The site on this target, an antibiotic biosynthesis monooxygenase from a Polyangiaceae bacterium, mixes oily and charged chemistry on a helical surface. Leucine, isoleucine and proline lie close to arginine and glutamate, so a binder has to cover the nonpolar groups without leaving the charges short of water or polar partners.

The target sequence is: MIEIQVVAKFAIKDGNLDEFKRVANEAMAIVREKEAGTLAYDWYFDDENTTCVVIQRYSSPAALLHHIRHVSGHLAELSKLASRSIEVYGIIPPELAEIIAPFGAKIFVPQLWLERQAV

The starting binder, a 122-residue nanobody, is: DVQLVESGGGSVQAGGSLRLSCAASGRTLSNFLVAWFRQAPGKEREFVVAIFPKYRDPSYADSVKGRFTISVDNAKDTVYLQMNSLKPEDTAVYYCAAYDLDSDSLSGFGYWGLGTQVTVSS

The two are predicted to dock like this:
Amino acid sequence: MIEIQVVAKFAIKDGNLDEFKRVANEAMAIVREKEAGTLAYDWYFDDENTTCVVIQRYSSPAALLHHIRHVSGHLAELSKLASRSIEVYGIIPPELAEIIAPFGAKIFVPQLWLERQAV
Amino acid sequence: DVQLVESGGGSVQAGGSLRLSCAASGRTLSNFLVAWFRQAPGKEREFVVAIFPKYRDPSYADSVKGRFTISVDNAKDTVYLQMNSLKPEDTAVYYCAAYDLDSDSLSGFGYWGLGTQVTVSS
């Protein structure tokens, strides 16, 4: 398994929703323009617009690093607007794990998975 | 290339404080992710804290949150680690490391200092 999945959850601080959405739209524009290796970058809000979940898939560990390089400033802005938790799913080389640790990422390795043939 | 020199290590009693410095030369820190790691004898290297100097965006390991504070003086290309409420478990060699954000390297942090010893006695 070479793909990396990431789930980021943001608890948006009171009064910050509009700025949060602006930063999110800027990050999305960068992904659309520059990141063929970002296979999913899907932003979900709850009914109250207080929690945002971002569901992400990257074609490889390198694609994840390219994304981080492109949006490191946006991630810093979001960290001022919301508290966050980040979960990373996949096989991450130990050296790469050290690079993503500063983002507070918890890493989950595959144990069981379902494979289905396309029909 | 960038060279990193740590300073400020020493011995203190539990509950004490120390301030570590990591001075960079050769290149500015604005293009790097800078981190502190520590290693106690016989243990694996452990992440402590990191910062993006350009954005002043720090992230701390759970074991040091609330006790350690990282800061940056971009004019001096120096990163500081204020360590308060020190515990014997904080005893280790502390290393400053840098990752070049413009690199495509998957090989981890590419630049390391030689380390500075911190010893916390009971």

Residues are numbered sequentially along each chain, not by an antibody convention. All structures and effects described here are computed, and none has been measured in an experiment.

In the starting model, the binder's framework meets the target's Glu98 through Phe37 and a salt bridge from Arg45. The binder's Leu33, Phe47, Ala50 and Ser59 gather around the target's Pro102. Of the three binding loops, CDR2 also reaches the target's Gly73, Ala76, Ser79 and Phe103, while CDR3 spans the stretch from Pro61 to Arg69, along with Glu98 and Ile99. Every swap is made in the binder, and each mutant is built on and compared with the best design so far.

The first mutant changes Phe52 to Leu, and predicted binding is enhanced. Both side chains at this CDR2 position rest against the target's Phe103, while the binder's Phe47 loses its contact with the target's Ala101. Leucine keeps the hydrophobic character in a smaller, more flexible form that may fit more easily, although no new contact accounts for the gain. Leu52 is carried forward.

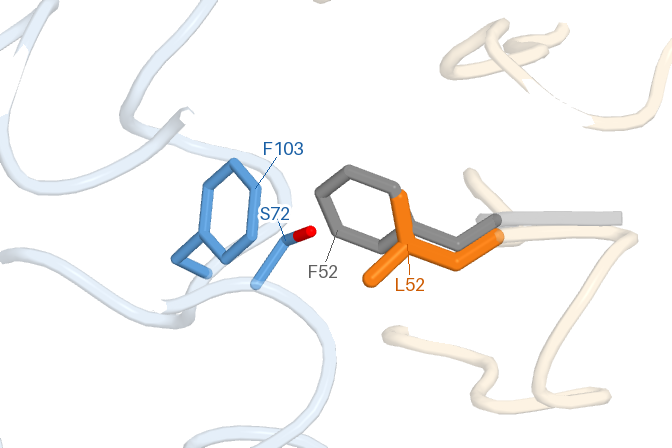
Phe52 to Leu is shown with the target's Ser72 and Phe103, with the old side chain in gray, the new one in orange and target residues in blue. The close-ups each come from a single predicted structure, whose polar contacts are dashed; the discussion ignores those that don't recur across predictions.

Leu101 to Asp appears detrimental to predicted binding. This CDR3 leucine only grazes the target's Arg69, and aspartate grazes Arg69 and Ser72 without forming a salt bridge. The binder's Phe47 regains the target's Ala101, but Leu52 loses Phe103. A carboxylate is costly to pull out of water unless it finds a partner, which may explain why nearness to an arginine is not enough. Leu101 stays.

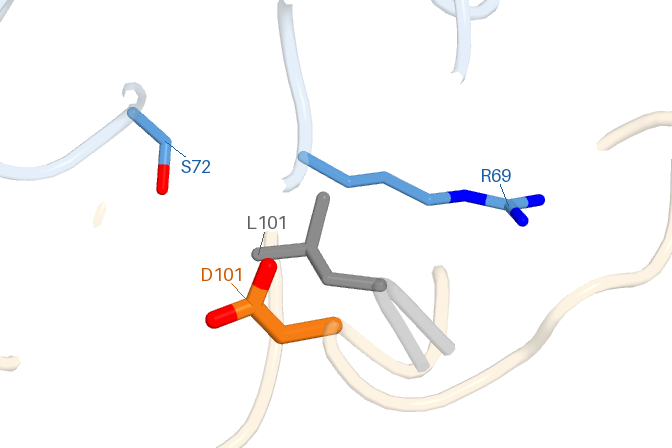
Leu101 to Asp is shown with the target's Arg69 and Ser72.

For Tyr99 to Phe, the prediction is an improvement. Tyrosine at this CDR3 position packs against the target's Ile99 alone, whereas phenylalanine also reaches Leu65 and Arg69. Removing the hydroxyl probably lets the ring settle among the nonpolar groups of both helical segments.

The surrounding contacts shift as well. The binder's Leu52 moves from the target's Phe103 to Ser72, and Phe47 recovers Ala101. The backbone hydrogen bond to the target's Arg69 passes from the binder's Asp102 to Asp100, and Asp104 gives up its salt bridge to that arginine. Phe99 is kept.

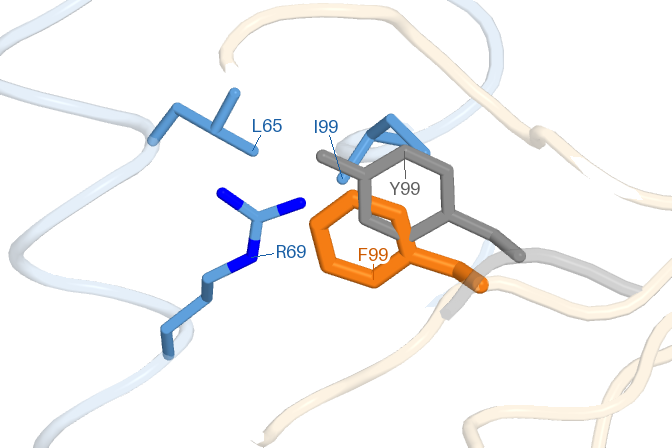
Tyr99 to Phe is shown with the target's Leu65, Arg69 and Ile99.

Asp104 to Ala is computed to be equivalent to the best design so far. At this stage the CDR3 aspartate only brushes the target's His66 and Arg69, and alanine brushes Arg69 alone. With the salt bridge already absent, the carboxylate seems to have little to contribute in this background. The swap is not adopted.

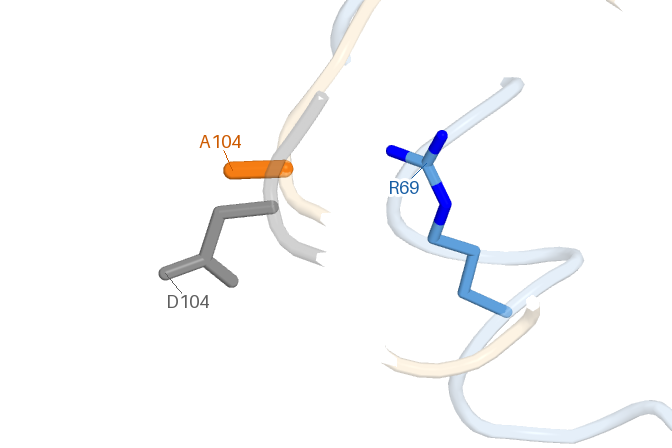
Asp104 to Ala is shown with the target's Arg69.

If Leu33 were changed to Met, binding would probably be improved. Leucine at this CDR1 position now makes only marginal contact with the target's Ile99 and Pro102, while methionine packs against both. Its longer, unbranched side chain plausibly closes a gap over this nonpolar patch without bringing in a charge. Met33 joins the design.

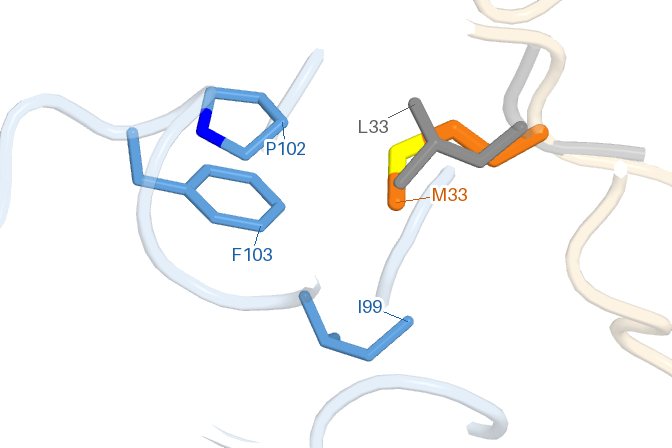
Leu33 to Met is shown with the target's Ile99, Pro102 and Phe103.

Asp100 to Phe brings a large decline in predicted affinity. The backbone at this CDR3 position hydrogen-bonds to the target's Arg69 with either residue. The mutant even adds contacts, from the binder's Met33 to the target's Phe103 and from the Ser107 backbone to Arg69, so the contacts do not explain the loss. The aspartate may help shape the loop or supply favorable charge near the arginine, and it is retained.

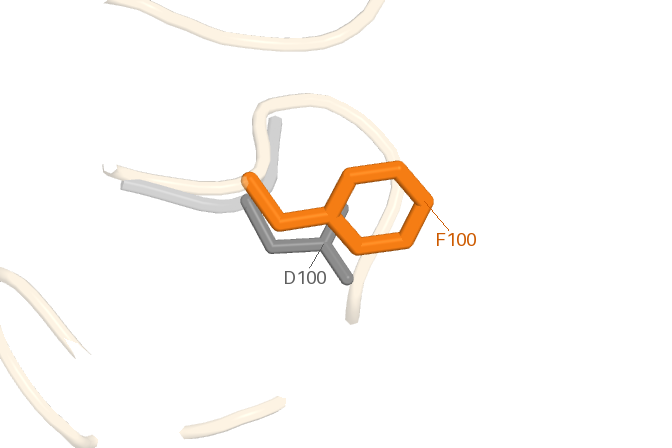
Asp100 to Phe is shown, with no target residue close enough to be drawn.

In the mutant with Ala50 changed to Lys, predicted binding is diminished. Both residues at this CDR2 position touch the target's Pro102. With lysine present, the binder's Ser59 no longer packs on that proline, though Met33 picks up Phe103. A long, charged side chain probably crowds a nonpolar space that a methyl group fills adequately. Ala50 remains.

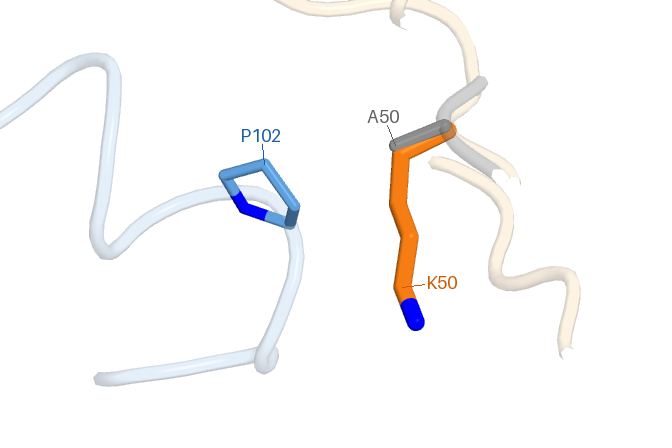
Ala50 to Lys is shown with the target's Pro102.

Asp57 to Ser appears inconsequential for modelled binding. The CDR2 aspartate lies against the target's Ala76 and hydrogen-bonds to Ser79, whereas the shorter serine scarcely reaches either. The binder's Leu52 also loses the target's Ser72, and Trp112 loses Glu98. That these losses register so little suggests that the hydrogen bond gains about as much as it costs in displaced water. The design keeps Asp57.

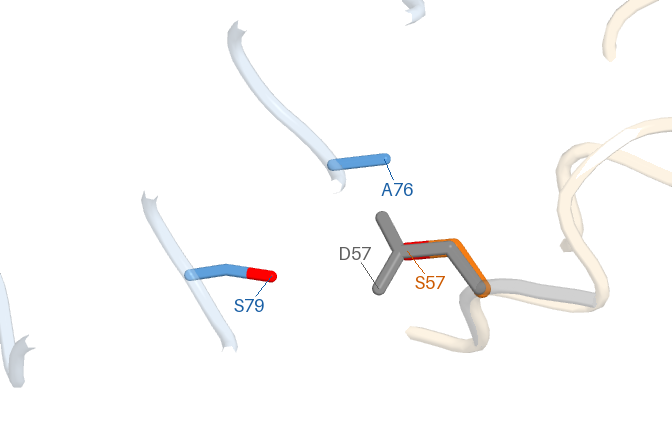
Asp57 to Ser is shown with the target's Ala76 and Ser79.

For Ser105 to Leu, the computed result is a major setback. The backbone of this CDR3 serine hydrogen-bonds to the target's Arg69, and with leucine only a glancing contact is left. The binder's Leu52 loses the target's Ser72, while Met33 gains Phe103. A branched, hydrophobic side chain may shift the loop so that its backbone no longer faces the arginine. The swap is discarded.

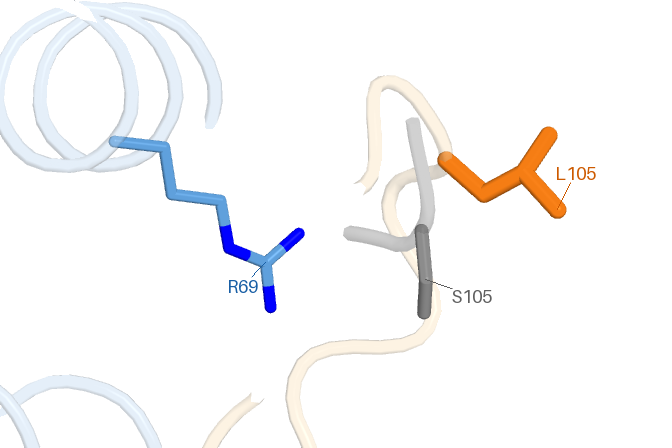
Ser105 to Leu is shown with the target's Arg69.

The mutant combining Asp104 to His and Gly108 to Lys is predicted to be far worse than the best design so far. Before the swaps, both CDR3 residues touch the target lightly, Asp104 at His66 and Arg69, and Gly108 at Glu95 and Ile99. Afterwards the binder has no reliable modelled position, so new contacts cannot be described. Histidine may sit badly beside the arginine, or the loop may need the compactness and flexibility of glycine. The two effects cannot be separated, and neither swap is kept.

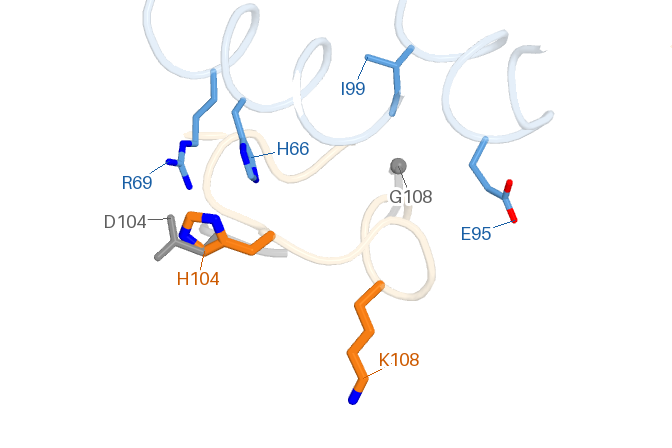
Asp104 to His and Gly108 to Lys are shown with the target's His66, Arg69, Glu95 and Ile99.

If Ser105 were changed to Glu, binding would probably be untouched. The backbone hydrogen bond to the target's Arg69 survives, and the new carboxylate forms no salt bridge. Taken with the leucine result, this suggests that the position tolerates a longer side chain if it is polar and leaves the backbone bond in place. Ser105 stays.

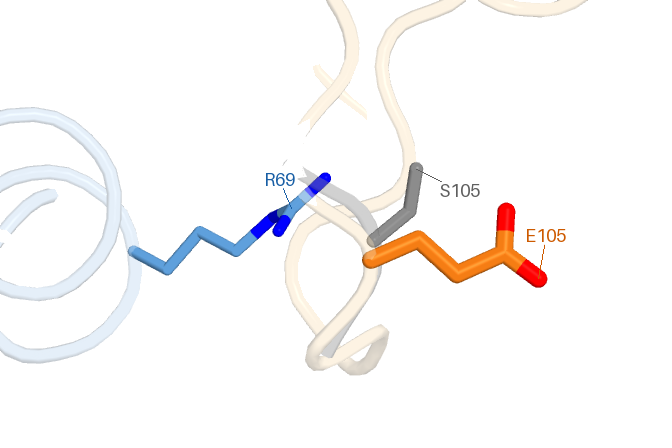
Ser105 to Glu is shown with the target's Arg69.

Ala50 to Ile gives a steep drop in predicted affinity. Alanine sits against the target's Pro102, but the isoleucine mutant cannot be placed on the target with confidence. Since charged and hydrophobic replacements both fare worse, size is the likely limit, and isoleucine, branched next to the backbone, may be less able than lysine to bend away. Ala50 is again retained.

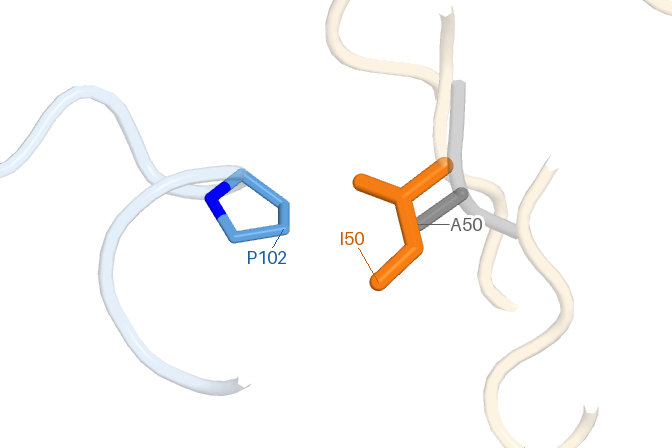
Ala50 to Ile is shown with the target's Pro102.

With Leu106 changed to Thr, predicted binding is enhanced. The CDR3 leucine packs on the target's Ala62 and His66, and threonine keeps only Ala62, but the backbone of the binder's neighboring Ser107 gains a hydrogen bond to Arg69. A smaller, more polar residue may let the loop draw closer around the arginine, outweighing the lost packing. Thr106 is carried forward.

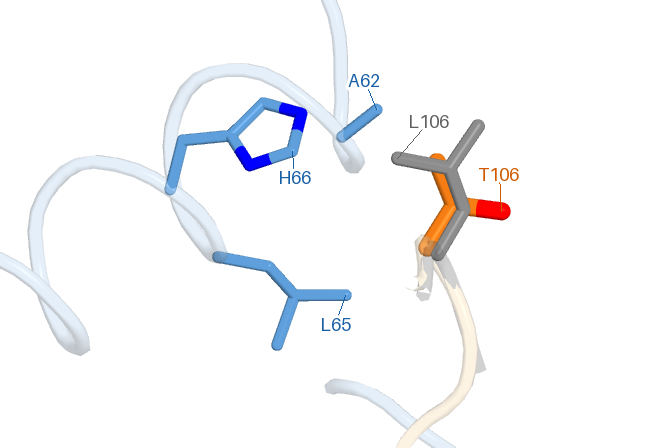
Leu106 to Thr is shown with the target's Ala62, Leu65 and His66.

Ser107 to Asp appears to make no real difference to predicted binding. Both residues hydrogen-bond to the target's Arg69 through the backbone of CDR3. As with glutamate at position 105, the added negative charge finds no salt bridge, which fits a contact made by the main chain. Ser107 is left in place.

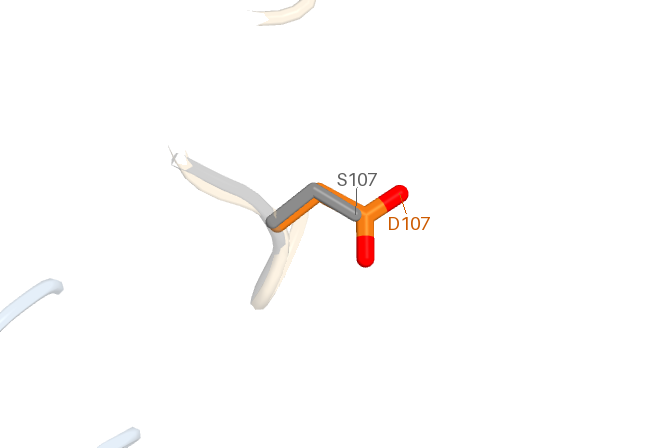
Ser107 to Asp is shown, with no target residue close enough to be drawn.

For Leu29 to Ile together with Arg56 to Asp, the prediction is an improvement. Neither position, in CDR1 and CDR2 respectively, makes a stable contact with the target before or after, so direct contacts offer no explanation. Altered loop packing or the charge reversal could act indirectly, but neither swap can be credited alone. Both are kept.

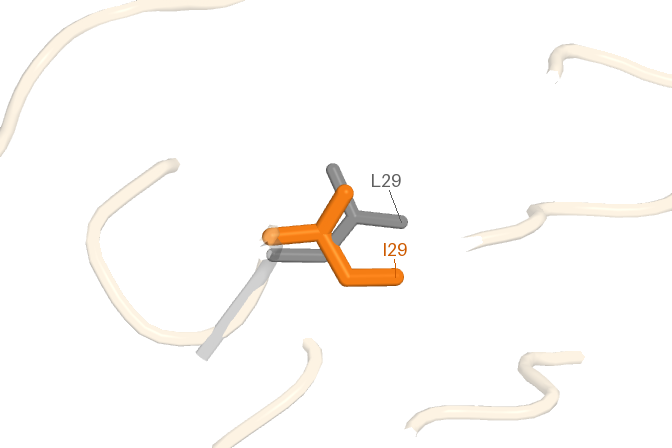
Leu29 to Ile is shown, with no target residue close enough to be drawn.

Asp100 to Thr is computed to be far worse than the best design so far. The aspartate's backbone hydrogen-bonds to the target's Arg69, whereas the threonine mutant yields no dependable model of the complex. A small polar residue thus does as poorly as a large aromatic one. This points to the aspartate itself, perhaps its charge or its support of the loop, and Asp100 stays.

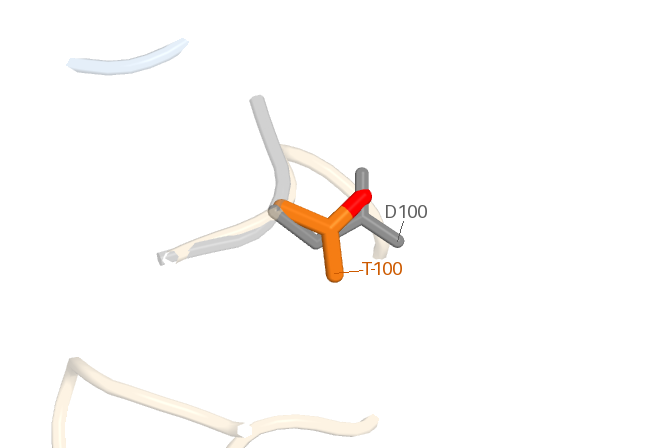
Asp100 to Thr is shown with the mutant laid onto the earlier design's pose and no target residue close enough to be drawn.

If Ser59 were changed to Thr, binding would probably be compromised. Both residues at this CDR2 position pack on the target's Pro102 and hydrogen-bond to its backbone, so the contacts do not reveal the cause. The extra methyl group may strain the fit around the proline, as added bulk seems to do at position 50. Ser59 is retained.

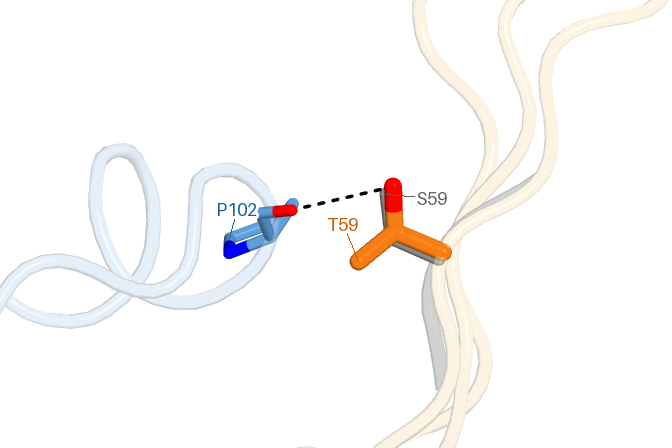
Ser59 to Thr is shown with the target's Pro102.

The best design overall carries Leu29 to Ile, Leu33 to Met, Phe52 to Leu, Arg56 to Asp, Tyr99 to Phe and Leu106 to Thr. Its predicted binding is far better than that of the start, and its interface is modelled with confidence.

The final sequence is: DVQLVESGGGSVQAGGSLRLSCAASGRTISNFMVAWFRQAPGKEREFVVAILPKYDDPSYADSVKGRFTISVDNAKDTVYLQMNSLKPEDTAVYYCAAFDLDSDSTSGFGYWGLGTQVTVSS

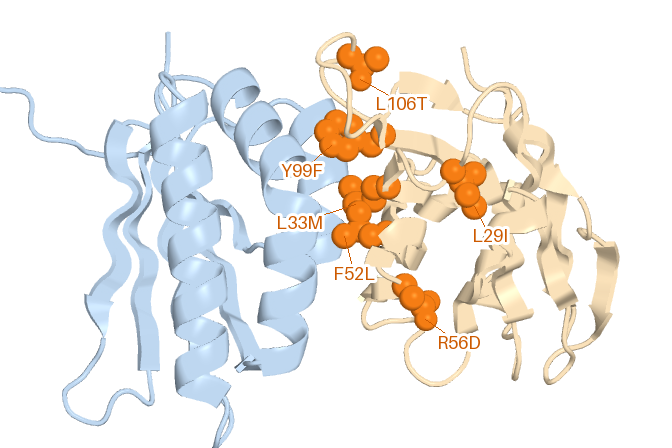
The whole final complex is shown with the target in pale blue, the binder in pale orange and the side chains that differ from the start as orange spheres.

In this model, the target's Arg69 is surrounded by hydrogen bonds from the backbones of the binder's Asp100, Ser103 and Thr106 and from the Thr106 side chain. The binder's Asp104 again forms a salt bridge to Arg69 and a hydrogen bond to His66. The binder's Ser107 now bonds to the target's Glu95, and Leu52 and Leu101 both rest on Ser72.

For this target, the predictions favor well-fitted nonpolar side chains over Leu65, Ile99 and Pro102, supplied by the binder's Phe99 and Met33, with leucine at positions 52 and 101 near Ser72. Close to Pro102 they favor small residues, Ala50 and Ser59. Around Arg69 they favor a loop that offers its backbone for hydrogen bonding, with aspartate at 100, a polar residue at 105 and threonine at 106. The binder's Phe37, Arg45 and Phe109 meet the target's Glu98, Phe47 covers Ala101 and Pro102, and Tyr55 covers Gly73 and Ala76, though none of these was varied.

The predictions disfavor added bulk at the binder's positions 50 and 59, replacement of Asp100, leucine at 105, and histidine at 104 combined with lysine at 108. They also give no reward for simply adding acids near the target's Arg69, which is neutral at positions 105 and 107 and unfavorable at 101.